# Substitutions in a minibinder against ribosome-binding factor A

The target is ribosome-binding factor A from Chloroflexus aurantiacus.

Target sequence: MAKHRLQQVADTMQRVLGDVIQKELKDPRVGFATVTGVEVSADLQHAKVRISVMGSPEEREAAMAALQRARGFLRKRVAEEMSYMRFVPELHLIQDTSLDYTMHMDEVFRAIQHERLVNPPKLDDEQ

Starting minibinder: SSEEKELEKLAKEMVAYAKALEEKGLDNENTIRAFVRFIRKYSIRQKKILLEALRKASPHGMPKIIYEAIKRVEEELKNQ

In silico complex, binder last:
């Protein structure tokens, strides 16, 4: 069934993209990004990739910018991992903000950065 | 200690975030890996404090994401 095949492609892309983001992107600003969903067009030409980022608003913005800059690399890795497909979808990276309303992460991350808990050996980085 | 209190506060926010993700059906492998990667940034001492705080922050049922993240980080701490 066409719906079943599209879901299988989307599920595979989500797994592949998640692996590449976690294992292969070295930009530290990407760090706490999760692929929360992939929707693939029926013609397999476009993939909407929803990404949630845990962090302050500034960290979330930086992560999305870093991911947008890496879009070509991400597409290349999808093409290599899914070479059995005849088409390589264009990736449309979209920030998933649906969870932002339930989080108080801004205050927590700011407090940690001020106390330098995230970087213990570099507590005097900003002297 | 101030460090322990900050990690306890972080743990509560992580549990709330995990619950929100689960309510949307997003308790998948990539989400668990993101939580594990976040915890990995802490020192061994801080990891132990944070993991205990995560357990304490879940008195009425631990989210799957938190349970799996704790399990994997504890495994890593044992294997050094």
């Amino acid at each position: 069934m066409a719906k079943h095949r599209l879901q299988q492609v989307a599920d595979t892309m989500q797994r592949v993209l998640g692996d590449v983001i976690q294992k292969e992107l070295k930009d530290p600003r990407v760090g706490f990004a999760t692929v929360t969903g992939v929707e693939v067009s029926a013609d397999l030409q476009h993939a909407k990739v929803r990404i949630s980022v845990m962090g302050s608003p500034e960290e979330r913005e930086a992560a999305m910018a870093a991911l947008q800059r890496a879009r070509g690399f991400l597409r290349k890795r999808v093409a290599e991992e899914m070479s059995y497909m005849r088409f390589v979808p264009e990736l449309h990276l979209i920030q998933d903000t649906s969870l932002d309303y339930t989080m108080h992460m801004d205050e927590v991350f700011r407090a940690i950065q001020h106390e330098r808990l995230v970087n213990p050996p570099k507590l005097d980085d900003e002297q | 200690s101030s460090e322990e209190k900050e990690l306890e506060k972080l743990a509560k926010e992580m549990v709330a975030y995990a619950k929100a993700l689960e309510e949307k059906g997003l308790d998948n492998e990539n989400t668990i890996r993101a939580f594990v990667r976040f915890i990995r940034k802490y020192s061994i001492r801080q990891k132990k404090i944070l993991l205990e705080a995560l357990r304490k922050a879940s008195p009425h049922g631990m989210p799957k994401i938190i349970y799996e993240a704790i399990k994997r980080v504890e495994e890593e701490l044992k294997n050094q």

Every structure here is computed, and every verdict on binding comes from a prediction rather than a measurement.

## 1. Glu13Arg

In silico, Glu13Arg, in the binder's first helix, should raise affinity for the target. The glutamate lies against target His104, Met105 and Val108. With arginine the binder settles into a different position, and the new side chain only grazes target Met54 and Met103. Such light contacts do not explain the gain. This variant becomes the current lead.

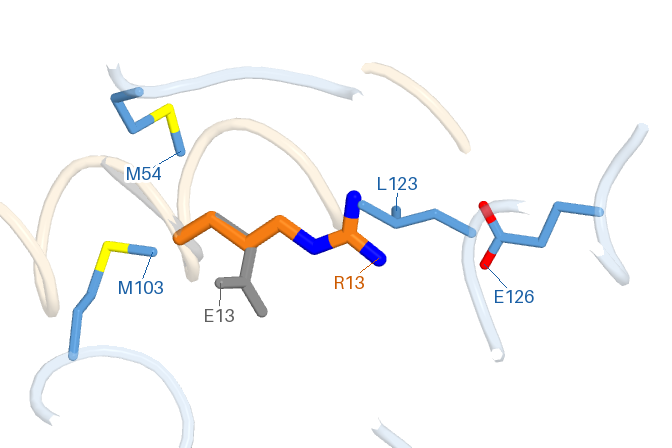
Glu13Arg near target Met54 and Met103, with the old binder laid onto the new pose, the old side chain in gray, the new one in orange and target residues in blue. Only one of the repeated predictions is pictured each time, with dashes for its possible hydrogen bonds; a bond that most other predictions lack is treated as absent in the text.

## 2. Arg13His

The predicted outcome of Arg13His, at the same position, is a loss of binding. The binder moves again, and histidine trades arginine's glancing contacts for a hydrogen bond to target His104 and packing against His104 and Met105. Both glutamate and histidine sit by this patch and both trail arginine, so the placement that comes with them may be the less favorable one. Arg13 stays.

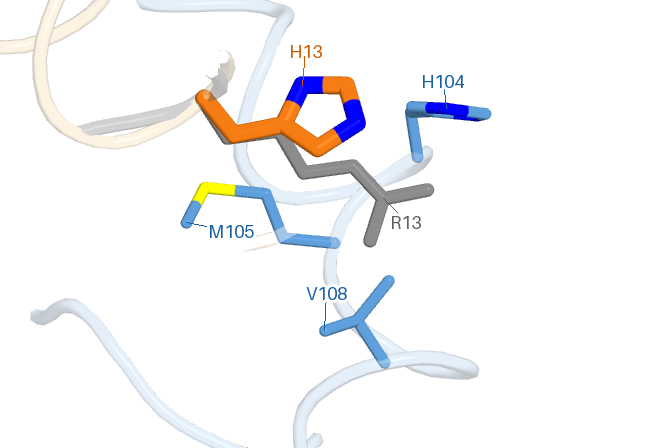
Arg13His with target His104, Met105 and Val108, the old binder laid onto the new pose.

## 3. Asn30Phe

In terms of modelled binding, Asn30Phe, in the binder's second helix, improves on the current lead. The asparagine sits against target Gly18 and Asp19, hydrogen bonding to Asp19 and the backbone of Arg15. Phenylalanine gives up those bonds and lies along Asp11, Gln14 and Arg15 of the same target helix, where the carbon portions of polar side chains can support a ring.

The binder also repositions. Its Arg13 now forms a salt bridge with target Glu59, its Tyr17 gains a hydrogen bond to target Thr34 and contact with Val53, and its Arg33 is no longer crowded by the like charge of target Lys23. The benefit may come as much from this reseating as from the ring. Phe30 is carried forward.

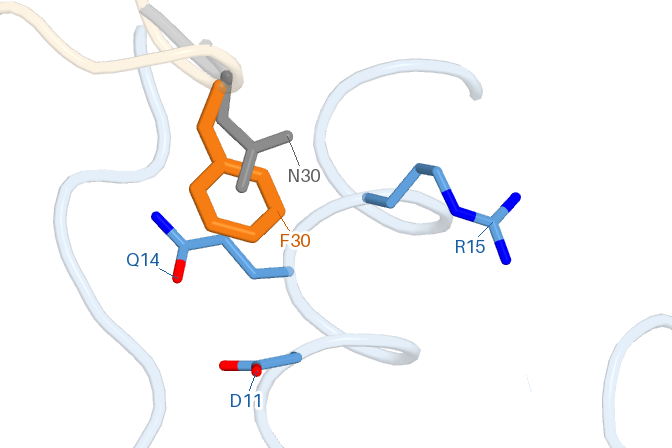
Asn30Phe with target Asp11, Gln14 and Arg15, the old binder laid onto the new pose.

## 4. Phe35Met

With Phe35Met, in the second helix, binding drops in the model. Either side chain reaches Phe32, in a target loop, and binder Ala34 even picks up a contact with it. The partners alone therefore do not account for the loss, though a flexible methionine may fit against that ring less well than a rigid aromatic does. The current lead keeps Phe35.

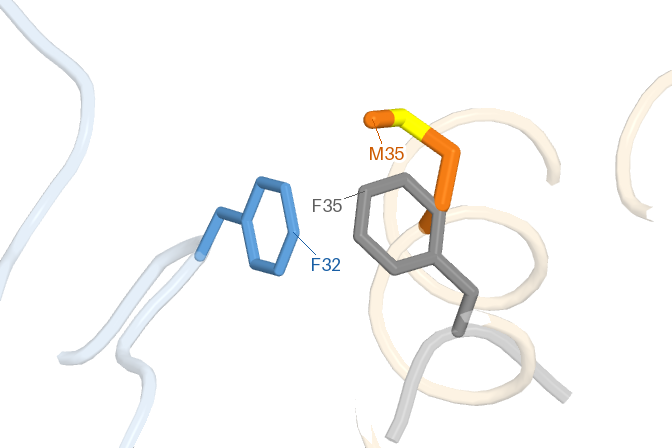
Phe35Met beside target Phe32.

## 5. Tyr17Ile

Comparing Tyr17Ile, in the first helix, with the current lead, the predicted advantage goes to the lead by a wide margin. Tyrosine nestles among target Phe32, Ser52, Val53, Met54 and Leu99, and hydrogen bonds to Thr34 and to both the side chain and backbone of Ser52. The isoleucine variant cannot be placed reliably on the target. A short, branched side chain probably fails to fill the space the ring occupies, and Tyr17 is retained.

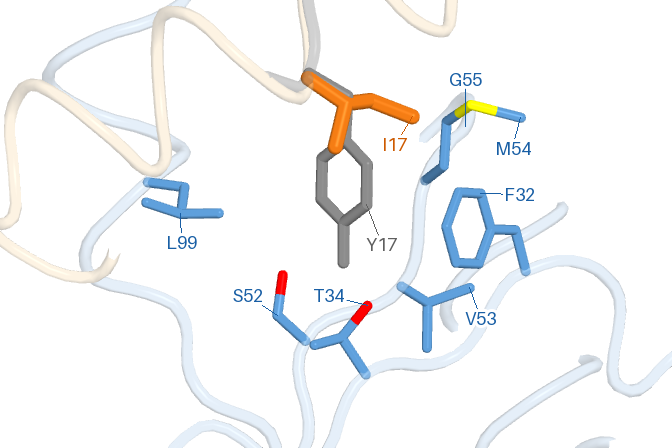
Tyr17Ile among target Phe32, Thr34, Ser52, Met54 and Leu99, the variant laid onto the earlier design's pose.

## 6. Thr31Asn and Phe35Tyr

Together, Thr31Asn and Phe35Tyr, both in the second helix, should sharply lower computed affinity. In the current lead, Thr31 just brushes target Thr34, while Phe35 rests against target Phe32. The variant has no trustworthy bound structure. An added hydroxyl could be awkward in a nonpolar contact, and asparagine is a poor helix former, but the effects cannot be separated. Neither substitution is kept.

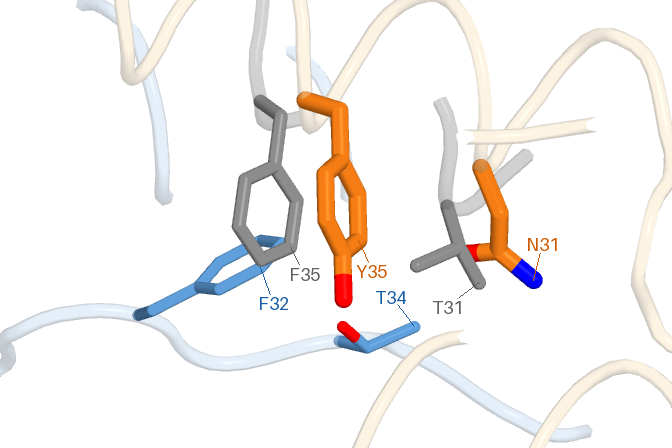
Thr31Asn and Phe35Tyr with target Phe32 and Thr34.

## 7. Phe38Ala

The outcome of Phe38Ala, further along the second helix, is a large loss of predicted binding. Like Phe35, binder Phe38 leans against target Phe32. With only a methyl group left there, the model finds no convincing way to dock the binder. This suggests that the target's ring needs substantial nonpolar cover from position 38. The current lead is unchanged.

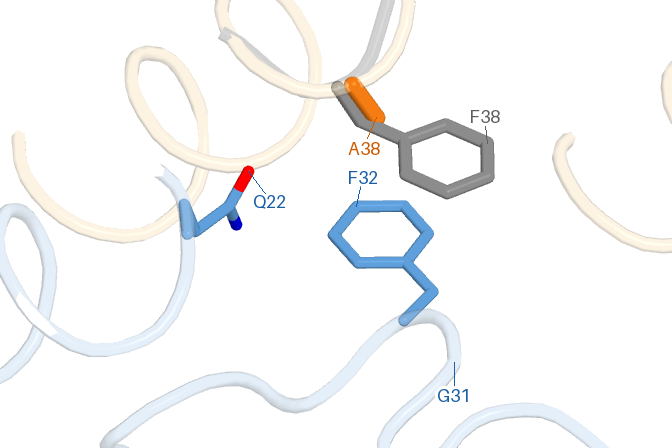
Phe38Ala near target Gln22, Gly31 and Phe32, the variant laid onto the earlier design's pose.

## 8. Leu21Gly and Lys24Gln

For modelled binding, Leu21Gly with Lys24Gln, both in the first helix, is a long step backward from the current lead. Binder Leu21 and Lys24 both contact target Leu99, and the lysine also reaches Ser98. The variant's placement is too uncertain to read new contacts from. Glycine removes a hydrophobic side chain and tends to loosen a helix, which makes it the likelier culprit, although it is not tested alone. Both are discarded.

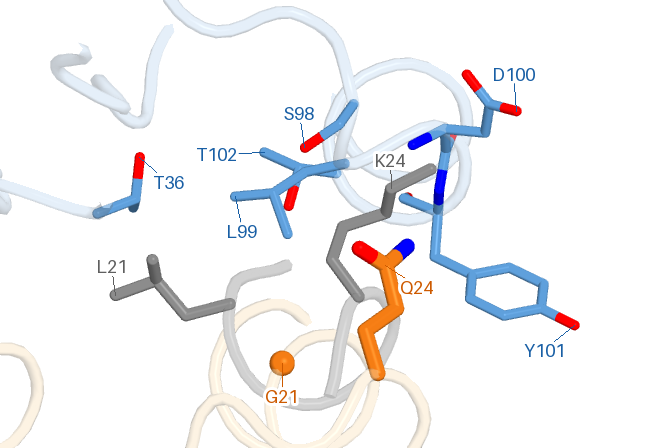
Leu21Gly and Lys24Gln with target Thr36, Ser98, Leu99 and Thr102.

## 9. Arg13Pro and Phe30Met

With Arg13Pro in the first helix and Phe30Met in the second, binding falls steeply in the model. Proline loses the salt bridge to target Glu59 and makes only slight contact with Met54. Methionine touches target Gln14 and Gly18, giving up the ring's contacts with Asp11 and Arg15. As the binder shifts, its Tyr17 lets go of target Val53 and its Ala20 of target Leu99. Proline may well distort the helix, but either substitution could contribute, and neither is carried forward.

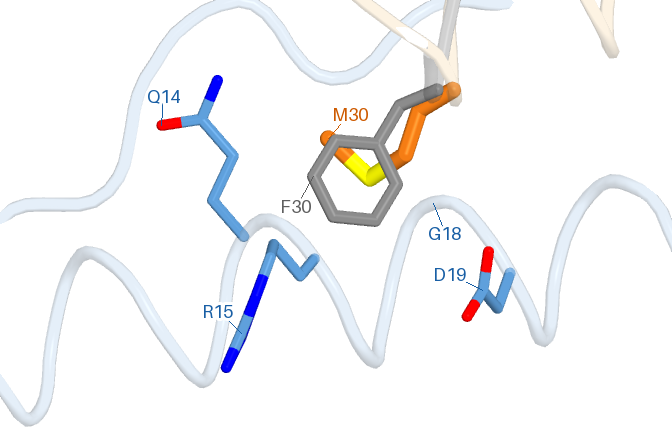
Phe30Met with target Gln14, Arg15, Gly18 and Asp19, the old binder laid onto the new pose.

## 10. Glu23Asp and Phe38Ala

Between the current lead and a variant pairing Glu23Asp in the first helix with Phe38Ala in the second, the prediction strongly favors the lead. Binder Glu23 only skims target Thr102, whereas Phe38 helps cover target Phe32. No dependable complex emerges. Phe38Ala does the same on its own, so this says little about the aspartate, and both are dropped.

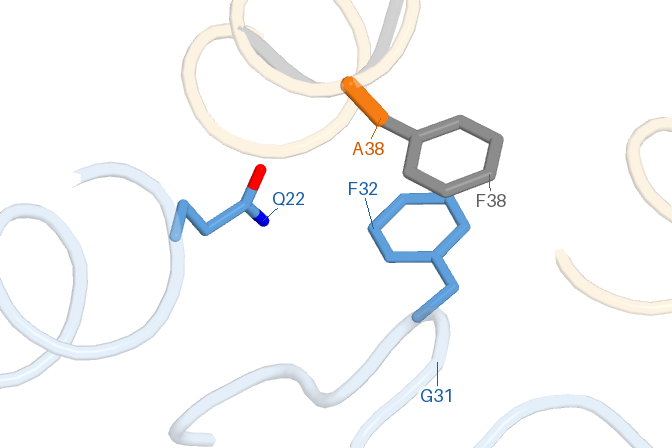
Phe38Ala by target Gln22, Gly31 and Phe32, the variant laid onto the earlier design's pose.

## 11. Phe35Gln and Arg37Lys

In silico, Phe35Gln and Arg37Lys, both in the second helix, should greatly lower affinity. Glutamine still touches target Phe32, but offers a polar amide where there was a ring. Arg37 lies against target Asp19 and Gln22 and forms a salt bridge with Asp19. Lysine loses that bridge and sits by target Gln22 and Lys23, the latter also positively charged. Either change could plausibly hurt, and the current lead stands.

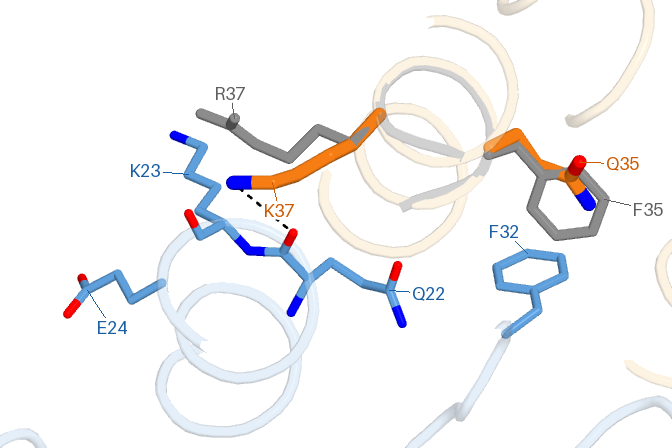
Phe35Gln and Arg37Lys with target Gln22, Lys23 and Phe32, the old binder laid onto the new pose.

## 12. Arg37Tyr and Phe38Leu

The computed outcome of Arg37Tyr with Phe38Leu, neighbors in the second helix, is a gain in binding. Tyrosine forfeits the salt bridge to target Asp19, but stretches across Asp19, Gln22 and Lys23 and hydrogen bonds to Lys23. Leucine maintains the contact with target Phe32. Elsewhere, binder Tyr17 closes against target Thr34 and binder Ala34 against target Phe32, while binder Met14 loses touch with target Met54.

Neither substitution can take the credit alone. Still, the pair shows that a charge at 37 and a ring at 38 are dispensable in this setting. This variant is now the current lead.

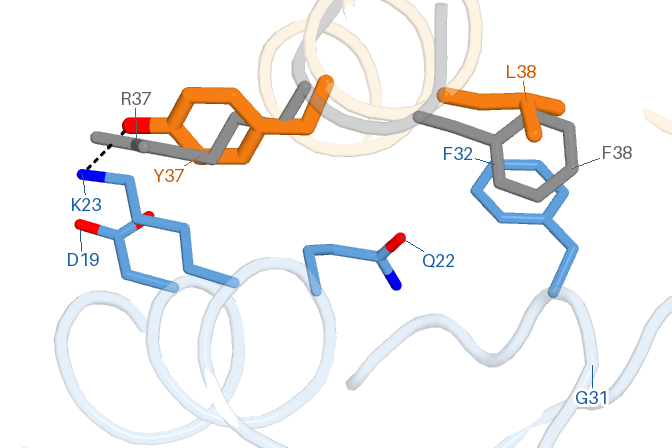
Arg37Tyr and Phe38Leu with target Asp19, Gln22, Lys23 and Phe32.

## 13. Tyr17Ile

In terms of predicted binding, Tyr17Ile in the first helix of this newer lead is a major step backward. The tyrosine keeps its earlier partners and hydrogen bonds, and here also lies against target Thr34 and Met103. With isoleucine, the binder again has no credible docked position. The changes in the second helix evidently do not compensate, so Tyr17 stays.

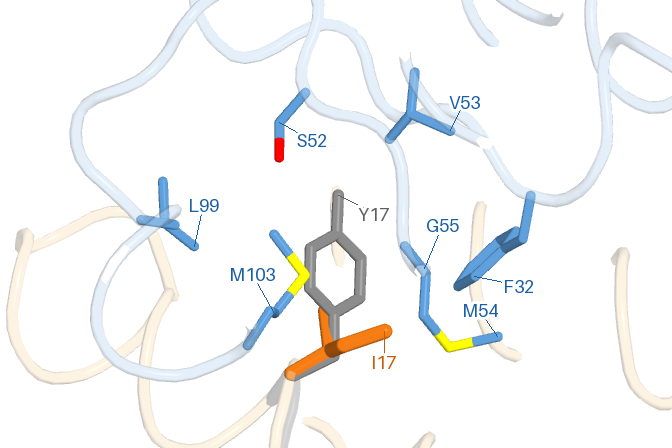
Tyr17Ile among target Phe32, Ser52, Met54, Leu99 and Met103, the variant laid onto the earlier design's pose.

## 14. Arg33Tyr

On making Arg33Tyr in the second helix, modelled binding drops sharply. Arginine forms a salt bridge with target Asp19, whereas tyrosine lies against target Lys23 and hydrogen bonds to it. Binder Tyr17 also loses its packing with target Thr34, and binder Phe30 its contact with target Asp11.

Arginine to tyrosine is part of a predicted gain at position 37, so why not here? Possibly Arg33, with Arg37 gone, is left as the essential charge partner for target Asp19. The current lead keeps it.

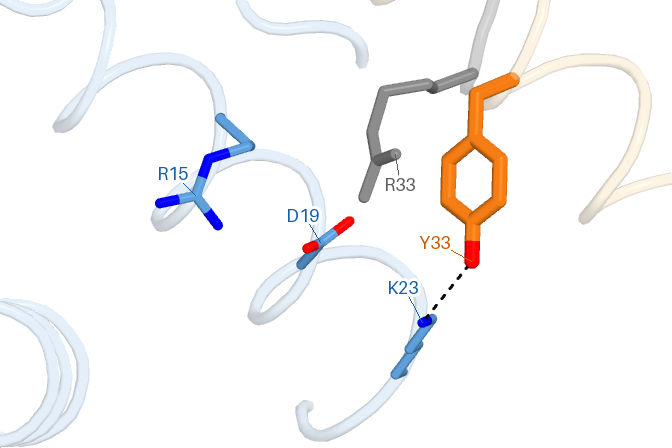
Arg33Tyr with target Arg15, Asp19 and Lys23.

## 15. Tyr17Asn and Arg33Asp

Setting Tyr17Asn in the first helix plus Arg33Asp in the second against the current lead, the computed advantage lies heavily with the lead. The model cannot settle on a bound arrangement. Asparagine can hydrogen bond, but is probably too small and polar for the site between target Phe32, Met54 and Leu99. Aspartate would replace the salt bridge to target Asp19 with repulsion. Either might suffice, and neither is kept.

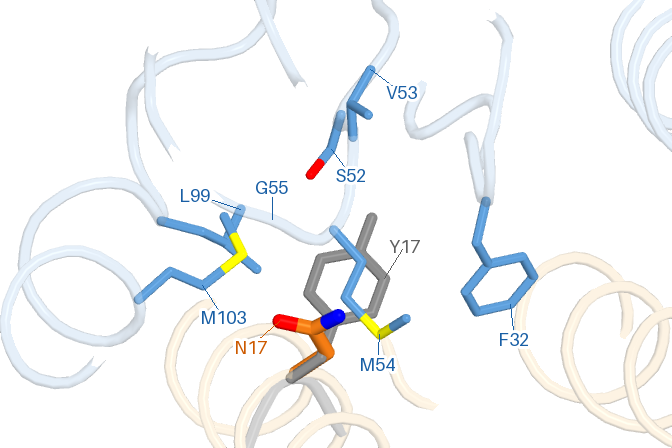
Tyr17Asn among target Phe32, Ser52, Met54 and Leu99, the variant laid onto the earlier design's pose.

## 16. Leu26Tyr and Ala34Asp

In silico, Leu26Tyr, in the loop between the first two helices, and Ala34Asp, in the second helix, should together raise affinity. Tyrosine preserves leucine's contact with target Thr36, extends to Leu99 and hydrogen bonds to Asp96. Aspartate keeps alanine's contact with target Phe32 and adds Gln22. Both side chains reach polar groups that their predecessors miss, which may explain the gain, though their shares are unknown. Both enter the current lead.

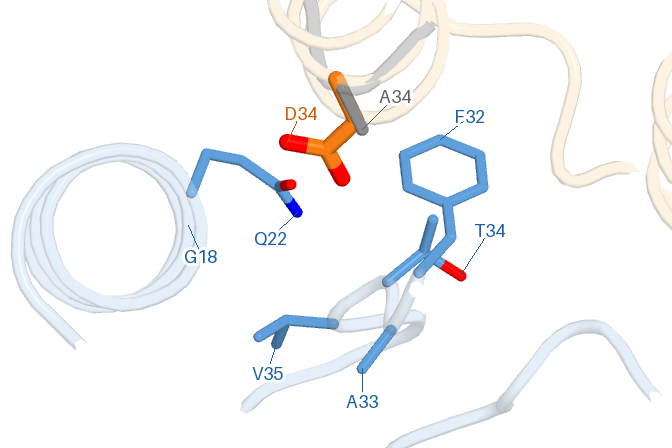
Ala34Asp with target Gln22, Phe32 and Thr34.

## 17. Tyr17Phe

The predicted outcome of Tyr17Phe, in the first helix, is a gain in binding. Removing the hydroxyl comes with the loss of this position's hydrogen bonds to target Thr34 and Ser52. The ring stays among target Phe32, Ser52, Val53, Met54 and Leu99, and adds packing with Thr34 and Met103. Target Thr34 also finds new partners, touching binder Leu21 and hydrogen bonding to binder Asp34.

Taken with the isoleucine variants, this suggests that the ring is what matters, and that the hydroxyl's bonds may not repay the cost of burying it. Phe17 is carried forward.

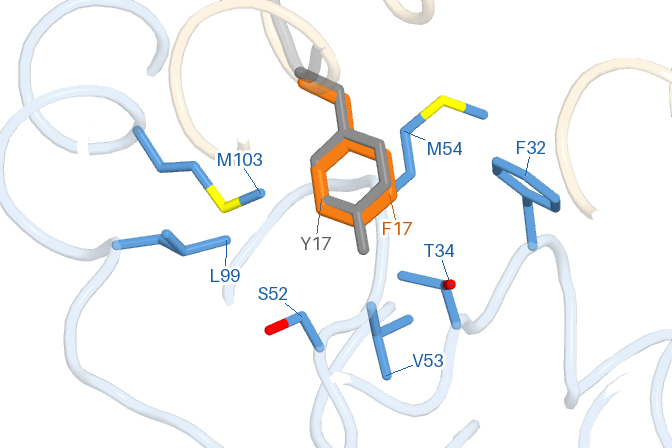
Tyr17Phe among target Phe32, Thr34, Ser52, Met54, Leu99 and Met103.

## 18. Phe17Val and Asp34Glu

For modelled binding, Phe17Val in the first helix with Asp34Glu in the second is a large step back from the current lead, and yields no reliable complex. Valine is unlikely to span the ring's site, from target Phe32 to Met103. Binder Asp34 fits against target Gln22, Phe32 and Thr34, hydrogen bonding to the last, and a longer glutamate could overshoot. The isoleucine results point toward valine as the problem, but do not clear glutamate. Neither is adopted.

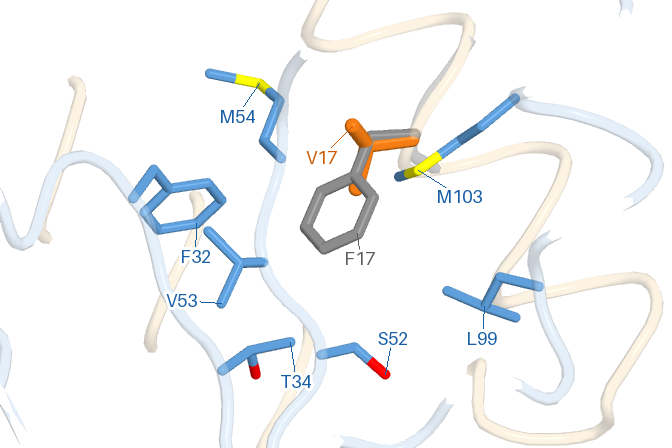
Phe17Val among target Phe32, Thr34, Met54, Leu99 and Met103, the variant laid onto the earlier design's pose.

## The final design

The best design is variant 17, which carries Glu13Arg, Tyr17Phe, Leu26Tyr, Asn30Phe, Ala34Asp, Arg37Tyr and Phe38Leu. It is predicted to bind far better than the starting design, and its interface is modelled with confidence.

Final sequence: SSEEKELEKLAKRMVAFAKALEEKGYDNEFTIRDFVYLIRKYSIRQKKILLEALRKASPHGMPKIIYEAIKRVEEELKNQ

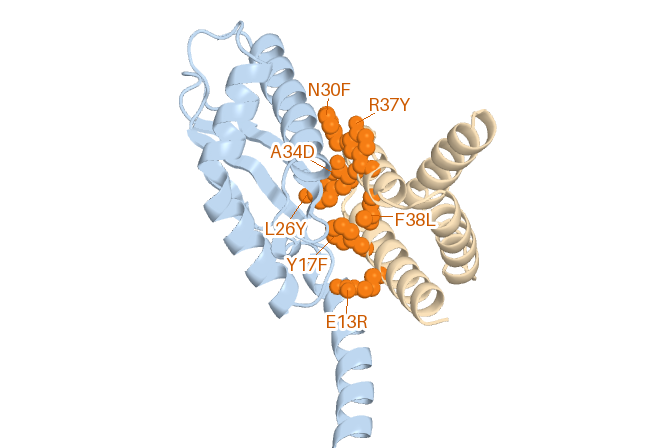
The whole final complex, with the target in pale blue, the binder in pale orange and side chains that differ from the start as orange spheres.

## What this target wants from a binder

Above all, the predictions favor an aromatic ring at binder position 17, preferably phenylalanine, in the site bordered by target Phe32, Thr34, Ser52, Val53, Met54, Leu99 and Met103. They also favor nonpolar cover for target Phe32, from phenylalanine at 35 and a sizeable hydrophobic residue at 38. Binder Leu21 and Lys24 meet target Leu99, though they are only tested together.

Along the target helix running from Asp11 to Lys23, the favored binder has phenylalanine at 30, arginine at 33 to pair with Asp19, and tyrosine at 37. Around the edges, its Arg13 pairs with target Glu59, its Tyr26 bonds to target Asp96 and its Asp34 to target Thr34. The support for Tyr26, Asp34, Tyr37 and Leu38 comes only from paired substitutions.

The predictions argue against smaller nonaromatic residues at 17, alanine at 38, methionine at 35, histidine or glutamate at 13, and giving up the positive charge at 33. Proline or glycine in the first helix and more polar residues at 35 also look risky, although each appears only alongside another change. An extra hydrogen bond is no guarantee of better predicted binding here: phenylalanine is favored at both 17 and 30 over residues that make such bonds.